Side-chain changes in a minibinder against a bacterial cupin

The starting design was a helical minibinder of 83 residues, modelled with its first and third helices against the strands and loops of a bacterial cupin. All structures and binding outcomes described here were computed, not measured.

Target sequence: MFDLQDKNFNTPDEQHKPGRGTVDVVKLGGFVLRRLTFQPGWRWSEDVKPTGKTETCQIPHLNIHLAGRLGVRMEDGTEKEYGQGDISLIPPGHDAWVVGNGPVVIIEQTPQSEQK

Starting binder sequence: NEEEEEEIRFLRFNLRMYLKSLNGIDRAIRKGAEASEEAIRRLRRLIRIARRFLANDVSAERLRRAIGQASEFAYEPQYLHYQ

On binder helix 1, Phe13, Met17 and Tyr18 covered a nonpolar target patch formed by Pro60, Leu89, Pro91 and Pro111. The following binder loop met target Gly52 and Lys53. Helix 3 ran from target Pro111 and Ser113 past Arg34 and Ile59, and the binder's tail reached target Val48.

Introducing R64N and R65S into binder helix 3 lowered the predicted affinity. Neither arginine had made a stable target contact, and the variant could not be placed reliably, so the contacts did not explain the loss.

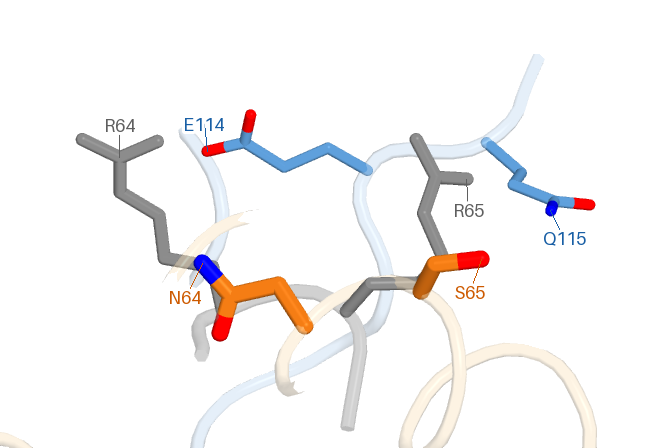
R64N and R65S overlaid on the earlier pose near target Glu114 and Gln115, with old side chains gray, new ones orange and target residues blue. Dashes in these pictures mark polar contacts in a single prediction; the text follows the consensus of the predictions, so the two can differ.

Modelling suggested that, with E72D and Y75P in helix 3, the binder lost affinity. Binder Glu72 had hydrogen-bonded to the backbone of target Ser113, while Tyr75 had lain against target Arg34, Ile59 and Thr110 and bonded to Glu108. No dependable pose emerged. Aspartate's shorter reach, loss of the ring or helix distortion by proline could each have contributed.

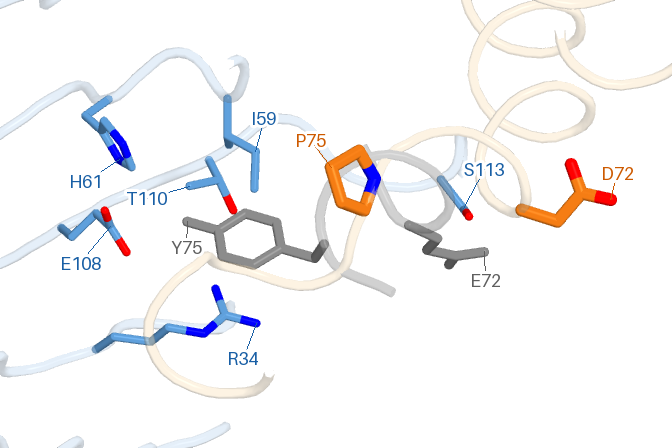
E72D and Y75P with target Arg34, Ile59, Glu108 and Ser113.

The R27K variant was predicted to keep the affinity of the current lead, still the starting design, and was not adopted. Neither side chain at this helix 1 position engaged the target steadily, and the charge was preserved. Elsewhere, binder Tyr82 lost contact with target Val23 at no evident cost.

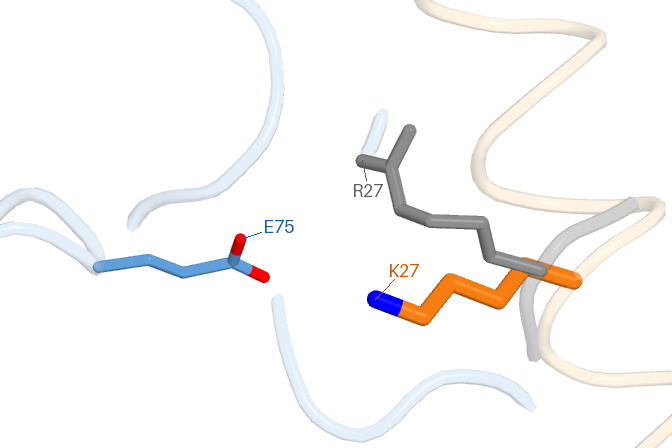
R27K with target Glu75.

The next step combined K20W, Q78I and H81Q, which were predicted to hurt binding. Binder Lys20 in helix 1 had rested on target Pro92, Gln78 in helix 3 on target Ile59, and His81 in the tail on target Val48 and Pro50. The variant's placement was uncertain, and no single change could be blamed.

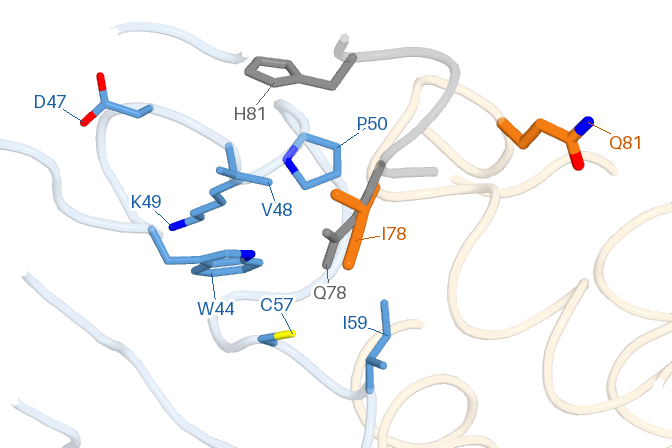
Q78I and H81Q overlaid on the earlier pose near target Val48, Pro50 and Ile59.

Introducing S21H into helix 1 lowered the computed affinity. The serine had hydrogen-bonded to the backbone of target Gln58 and touched Pro92. An imidazole ring may have been too large so close to these loops, although there was no trustworthy pose to confirm it.

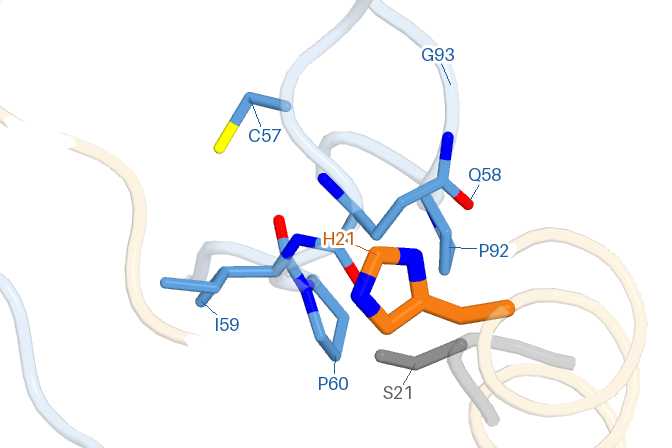
S21H overlaid on the earlier pose near target Gln58, Pro60 and Pro92.

Modelling indicated that, upon A74Y in helix 3, the binder lost affinity. The alanine had only grazed target Ile59. The variant found no well-defined binding position, perhaps because the space beside that residue could not hold an aromatic ring.

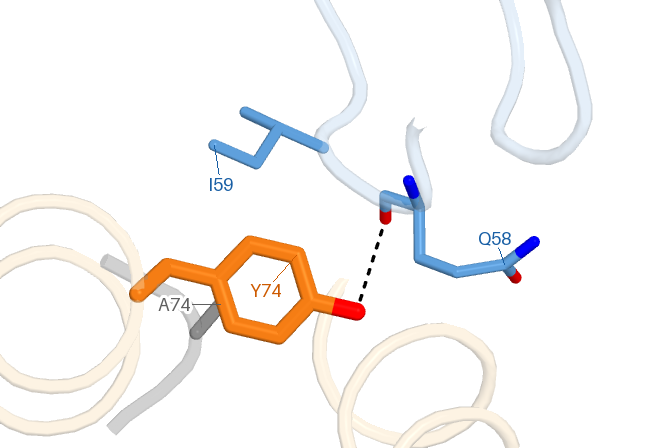
A74Y with target Gln58 and Ile59.

The S21G variant was predicted to gain a great deal of affinity and became the current lead. Glycine gave up the hydrogen bond to target Gln58 and only brushed that residue and Pro92. However, binder Met17 now reached target Leu89, and binder Ala74 settled against target Ile59. Removing the side chain probably let both helices seat better, consistent with the poor result for histidine.

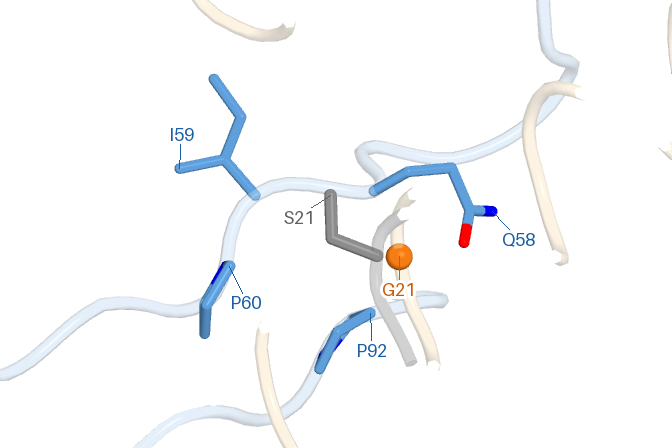
S21G with target Gln58, Ile59, Pro60 and Pro92.

The next step concerned S71N in helix 3, which was predicted to hurt binding. In the current lead the serine lay against target Pro111, and asparagine touched both Thr110 and Pro111. It formed no hydrogen bond to the target, so partial burial of an unpaired amide may have outweighed the added contact.

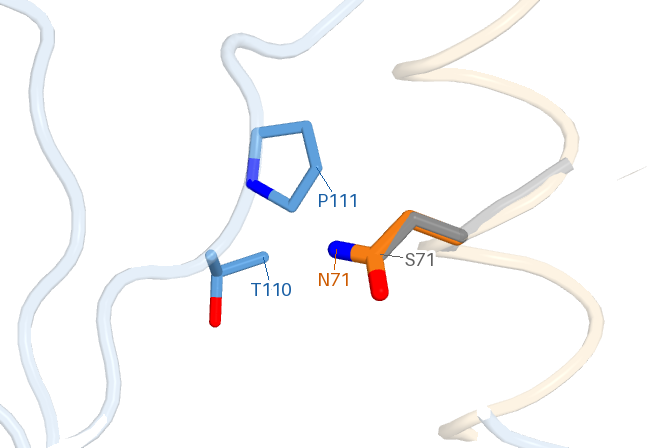
S71N with target Thr110 and Pro111.

Introducing S71N together with Y82N lowered the predicted affinity. Binder Asn71 kept the contact with target Pro111, while position 82 in the tail lost a faint one with target Pro50. Binder Glu72 also lost its hydrogen bond to the backbone of target Ser113. Since S71N alone had been unfavorable, the role of Y82N remained unclear.

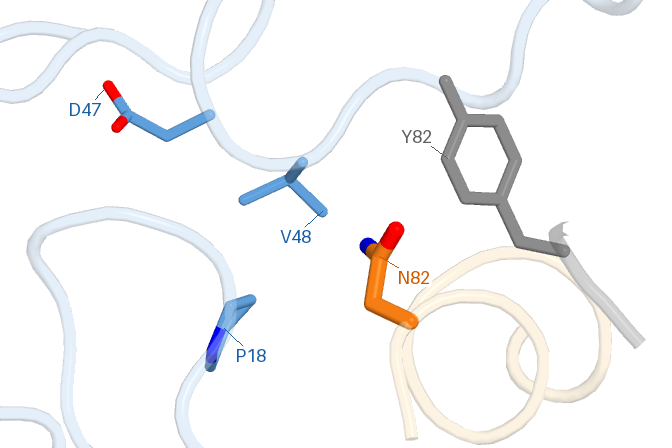
Y82N near target Pro18, Asp47 and Val48, with the old binder overlaid on the new pose.

Modelling suggested that, upon P77F in helix 3, the binder gained affinity, and the change was carried forward. The proline had skimmed target Pro50, whereas phenylalanine lay against target Lys53. Binder Gln78 gained a hydrogen bond to target Thr54, and binder Arg64 met target Pro111. Binder Tyr18 and Ser71 left Pro111, the serine shifting to target Thr110, and binder Glu34 lost its backbone bond to Lys53. Both the ring's packing and the removal of a helical proline may have helped.

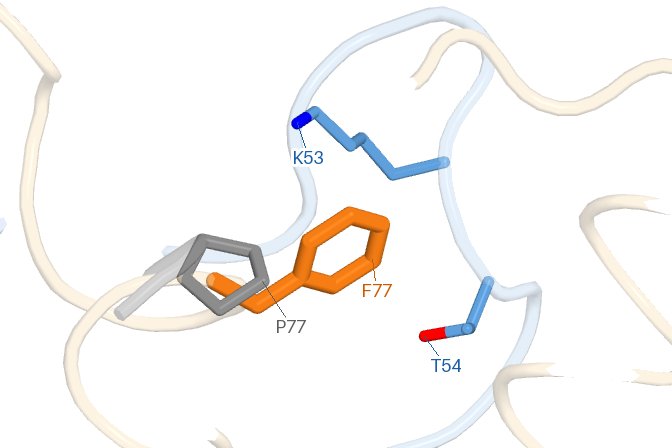
P77F with target Lys53 and Thr54.

The variant with G68N and S71D in helix 3 was predicted to suffer a large loss of affinity. Binder Gly68 had lightly touched target Pro111, Gln112 and Ser113, but asparagine brushed only Ser113. Binder Asp71 added a salt bridge to target Arg34 and a hydrogen bond to Thr110. Although binder Asn14 reached target Pro111, binder Arg64 and Ile67 came off it, and Glu72 lost its bond to target Ser113. The new polar pairs apparently could not offset this loosening of helix 3.

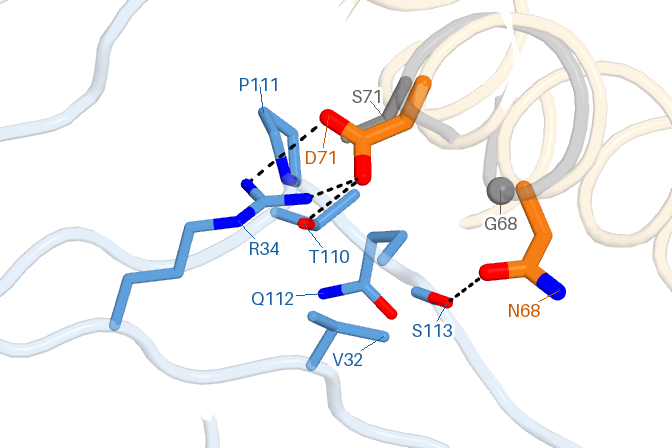
G68N and S71D with target Arg34, Thr110, Pro111 and Ser113.

The next step paired G21S with I49L and was predicted to hurt binding severely. Binder Ser21 restored the bond to the backbone of target Gln58, and binder Glu34 regained its bond to target Lys53, but binder Ala74 left target Ile59. Position 49 in helix 2 had no lasting target contact either way. The earlier glycine result pointed to serine as the likely cause, though I49L could have contributed.

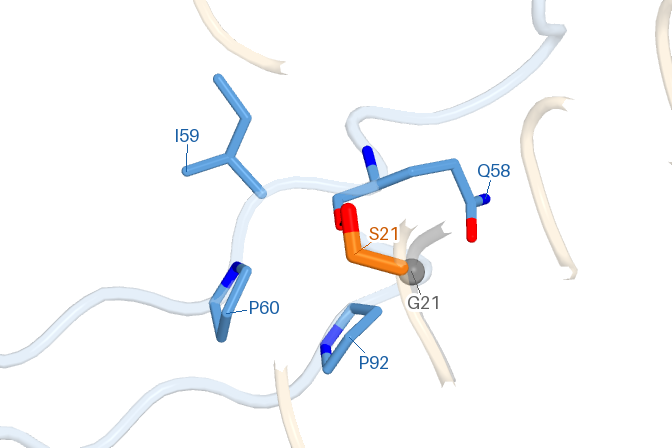
G21S with target Gln58, Ile59, Pro60 and Pro92.

Introducing S71N and H81P raised the predicted affinity, and both entered the current lead. Like the serine, binder Asn71 rested on target Thr110, but it also hydrogen-bonded to Arg34. Neither residue at binder position 81 held a target contact. Asparagine may have fared better than before because, with Phe77 present, its amide found a partner, but an effect of proline on the binder's tail could not be excluded.

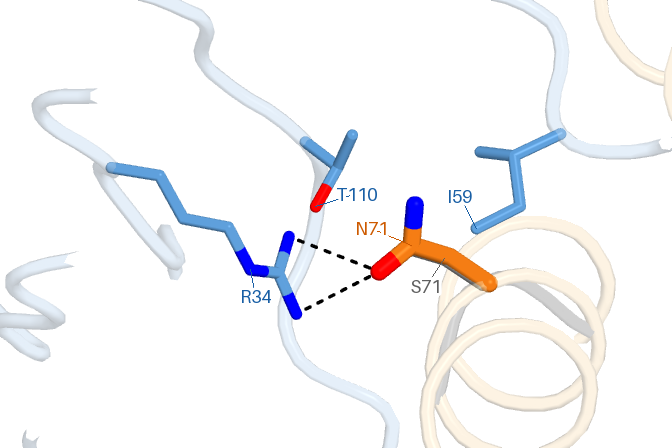
S71N with target Arg34, Ile59 and Thr110.

Modelling indicated that, upon M17L in helix 1, the binder retained its affinity, and the current lead stayed unchanged. Methionine had covered target Pro60, Pro91 and Pro92, while leucine covered Pro60 and Leu89, apparently an even exchange of nonpolar contacts.

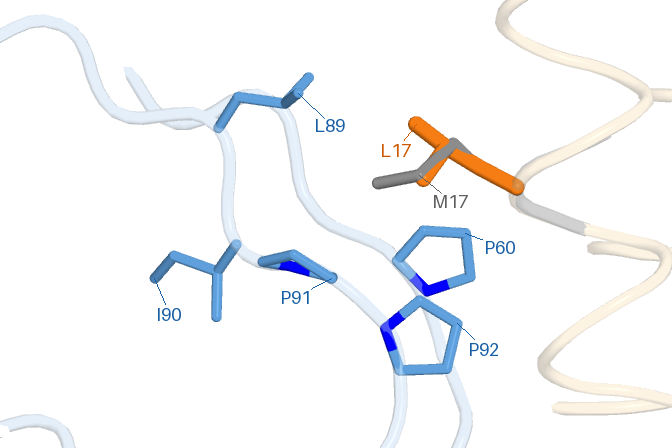
M17L with target Pro60, Leu89, Pro91 and Pro92.

The variant with K20L and Y75V was predicted to lose affinity. Binder Leu20 scarcely reached target Pro92, on which lysine had rested. Binder Val75 kept target Ile59 but lost the tyrosine's contact with Arg34 and hydrogen bond to Glu108, and binder Gln69 left target Ser113. Loss of the ring and hydroxyl was a plausible cause, but was not tested alone.

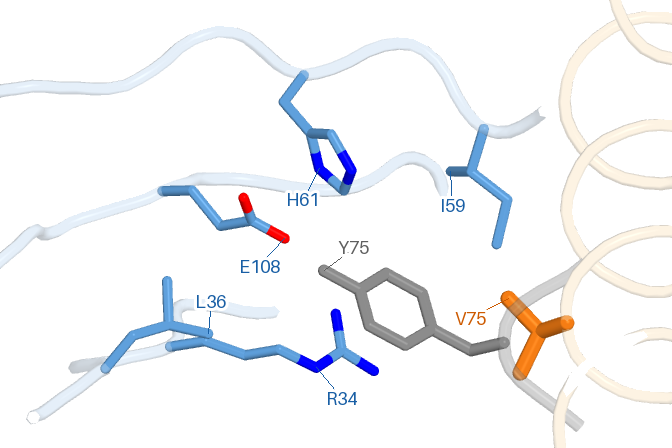
Y75V with target Arg34, Ile59 and Glu108.

The next step brought together R64M, Q78V and P81D, which were predicted to hurt binding. Binder Met64 kept target Pro111 and added Phe31, and binder Asp81 grazed target Lys53. Binder Gln78 had lain along target Cys57, Gln58 and Ile59, bonding to Thr54 and the Gln58 backbone, whereas valine made only glancing contacts. Binder Met17 and Tyr79 also lost packing. The missing amide offered a likely, though unisolated, explanation.

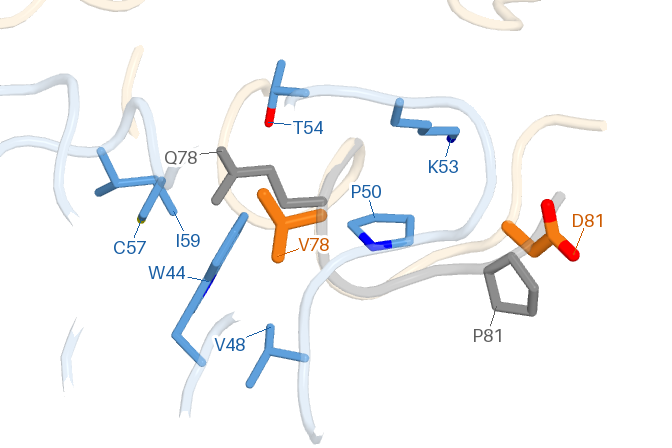
Q78V and P81D with target Val48, Pro50, Lys53, Thr54 and Ile59.

Introducing F10A, N14M and M17L into helix 1 raised the predicted affinity, and all were kept. Binder position 10 lost a marginal contact with target Leu62. Binder Met14 reached target Leu89, where asparagine had made no steady contact, and binder Leu17 again traded target Pro91 and Pro92 for Leu89. Because M17L alone had been neutral, the gain probably involved the new methionine contact, removal of the phenyl ring, or the combination.

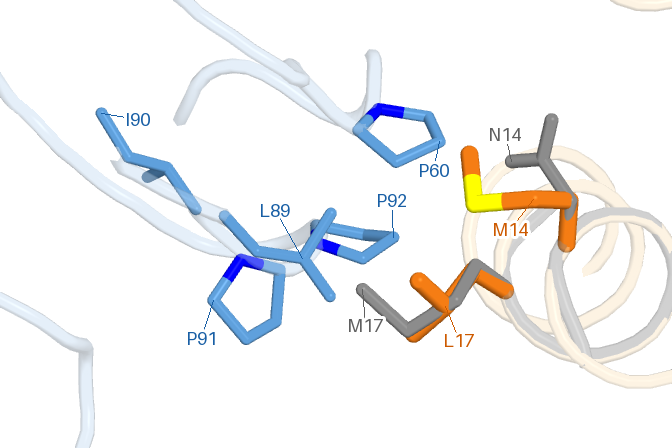
N14M and M17L with target Pro60, Leu89, Pro91 and Pro92.

This design was the best overall, carrying F10A, N14M, M17L, S21G, S71N, P77F and H81P. It was predicted to bind far better than the starting design, with a confidently modelled interface.

Final binder sequence: NEEEEEEIRALRFMLRLYLKGLNGIDRAIRKGAEASEEAIRRLRRLIRIARRFLANDVSAERLRRAIGQANEFAYEFQYLPYQ

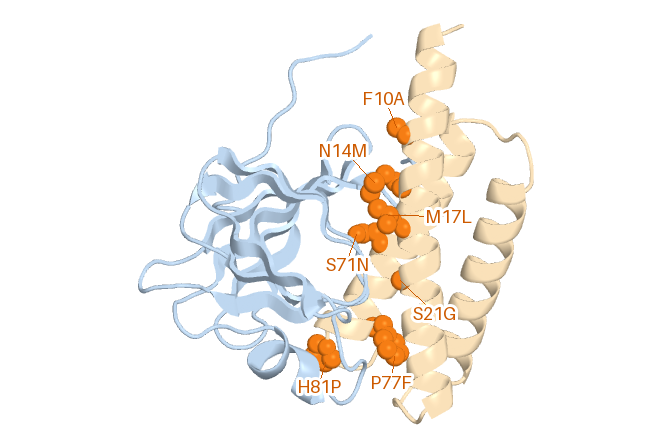
The final complex, with the target pale blue, the binder pale orange and side chains that differ from the start as orange spheres.

Overall, the predictions favored nonpolar side chains at binder positions 13, 14 and 17, along with Tyr18, over target Leu89 and Pro60. Most clearly, they favored glycine at 21, facing target Gln58 and Pro92. On helix 3 they favored a small residue at 74 beside target Ile59 and phenylalanine at 77 against target Lys53. Combined changes also supported keeping binder Glu72, Tyr75 and Gln78, whose polar groups reached target Ser113, Glu108 and Thr54, respectively. Asparagine at 71 was favored only in designs where it bonded to target Arg34. The predictions argued against bulk at binder positions 21 and 74 and, less directly, against shortening 75 or 78, pairing Asn68 with Asp71, or gaining a polar bond at the expense of close helix packing.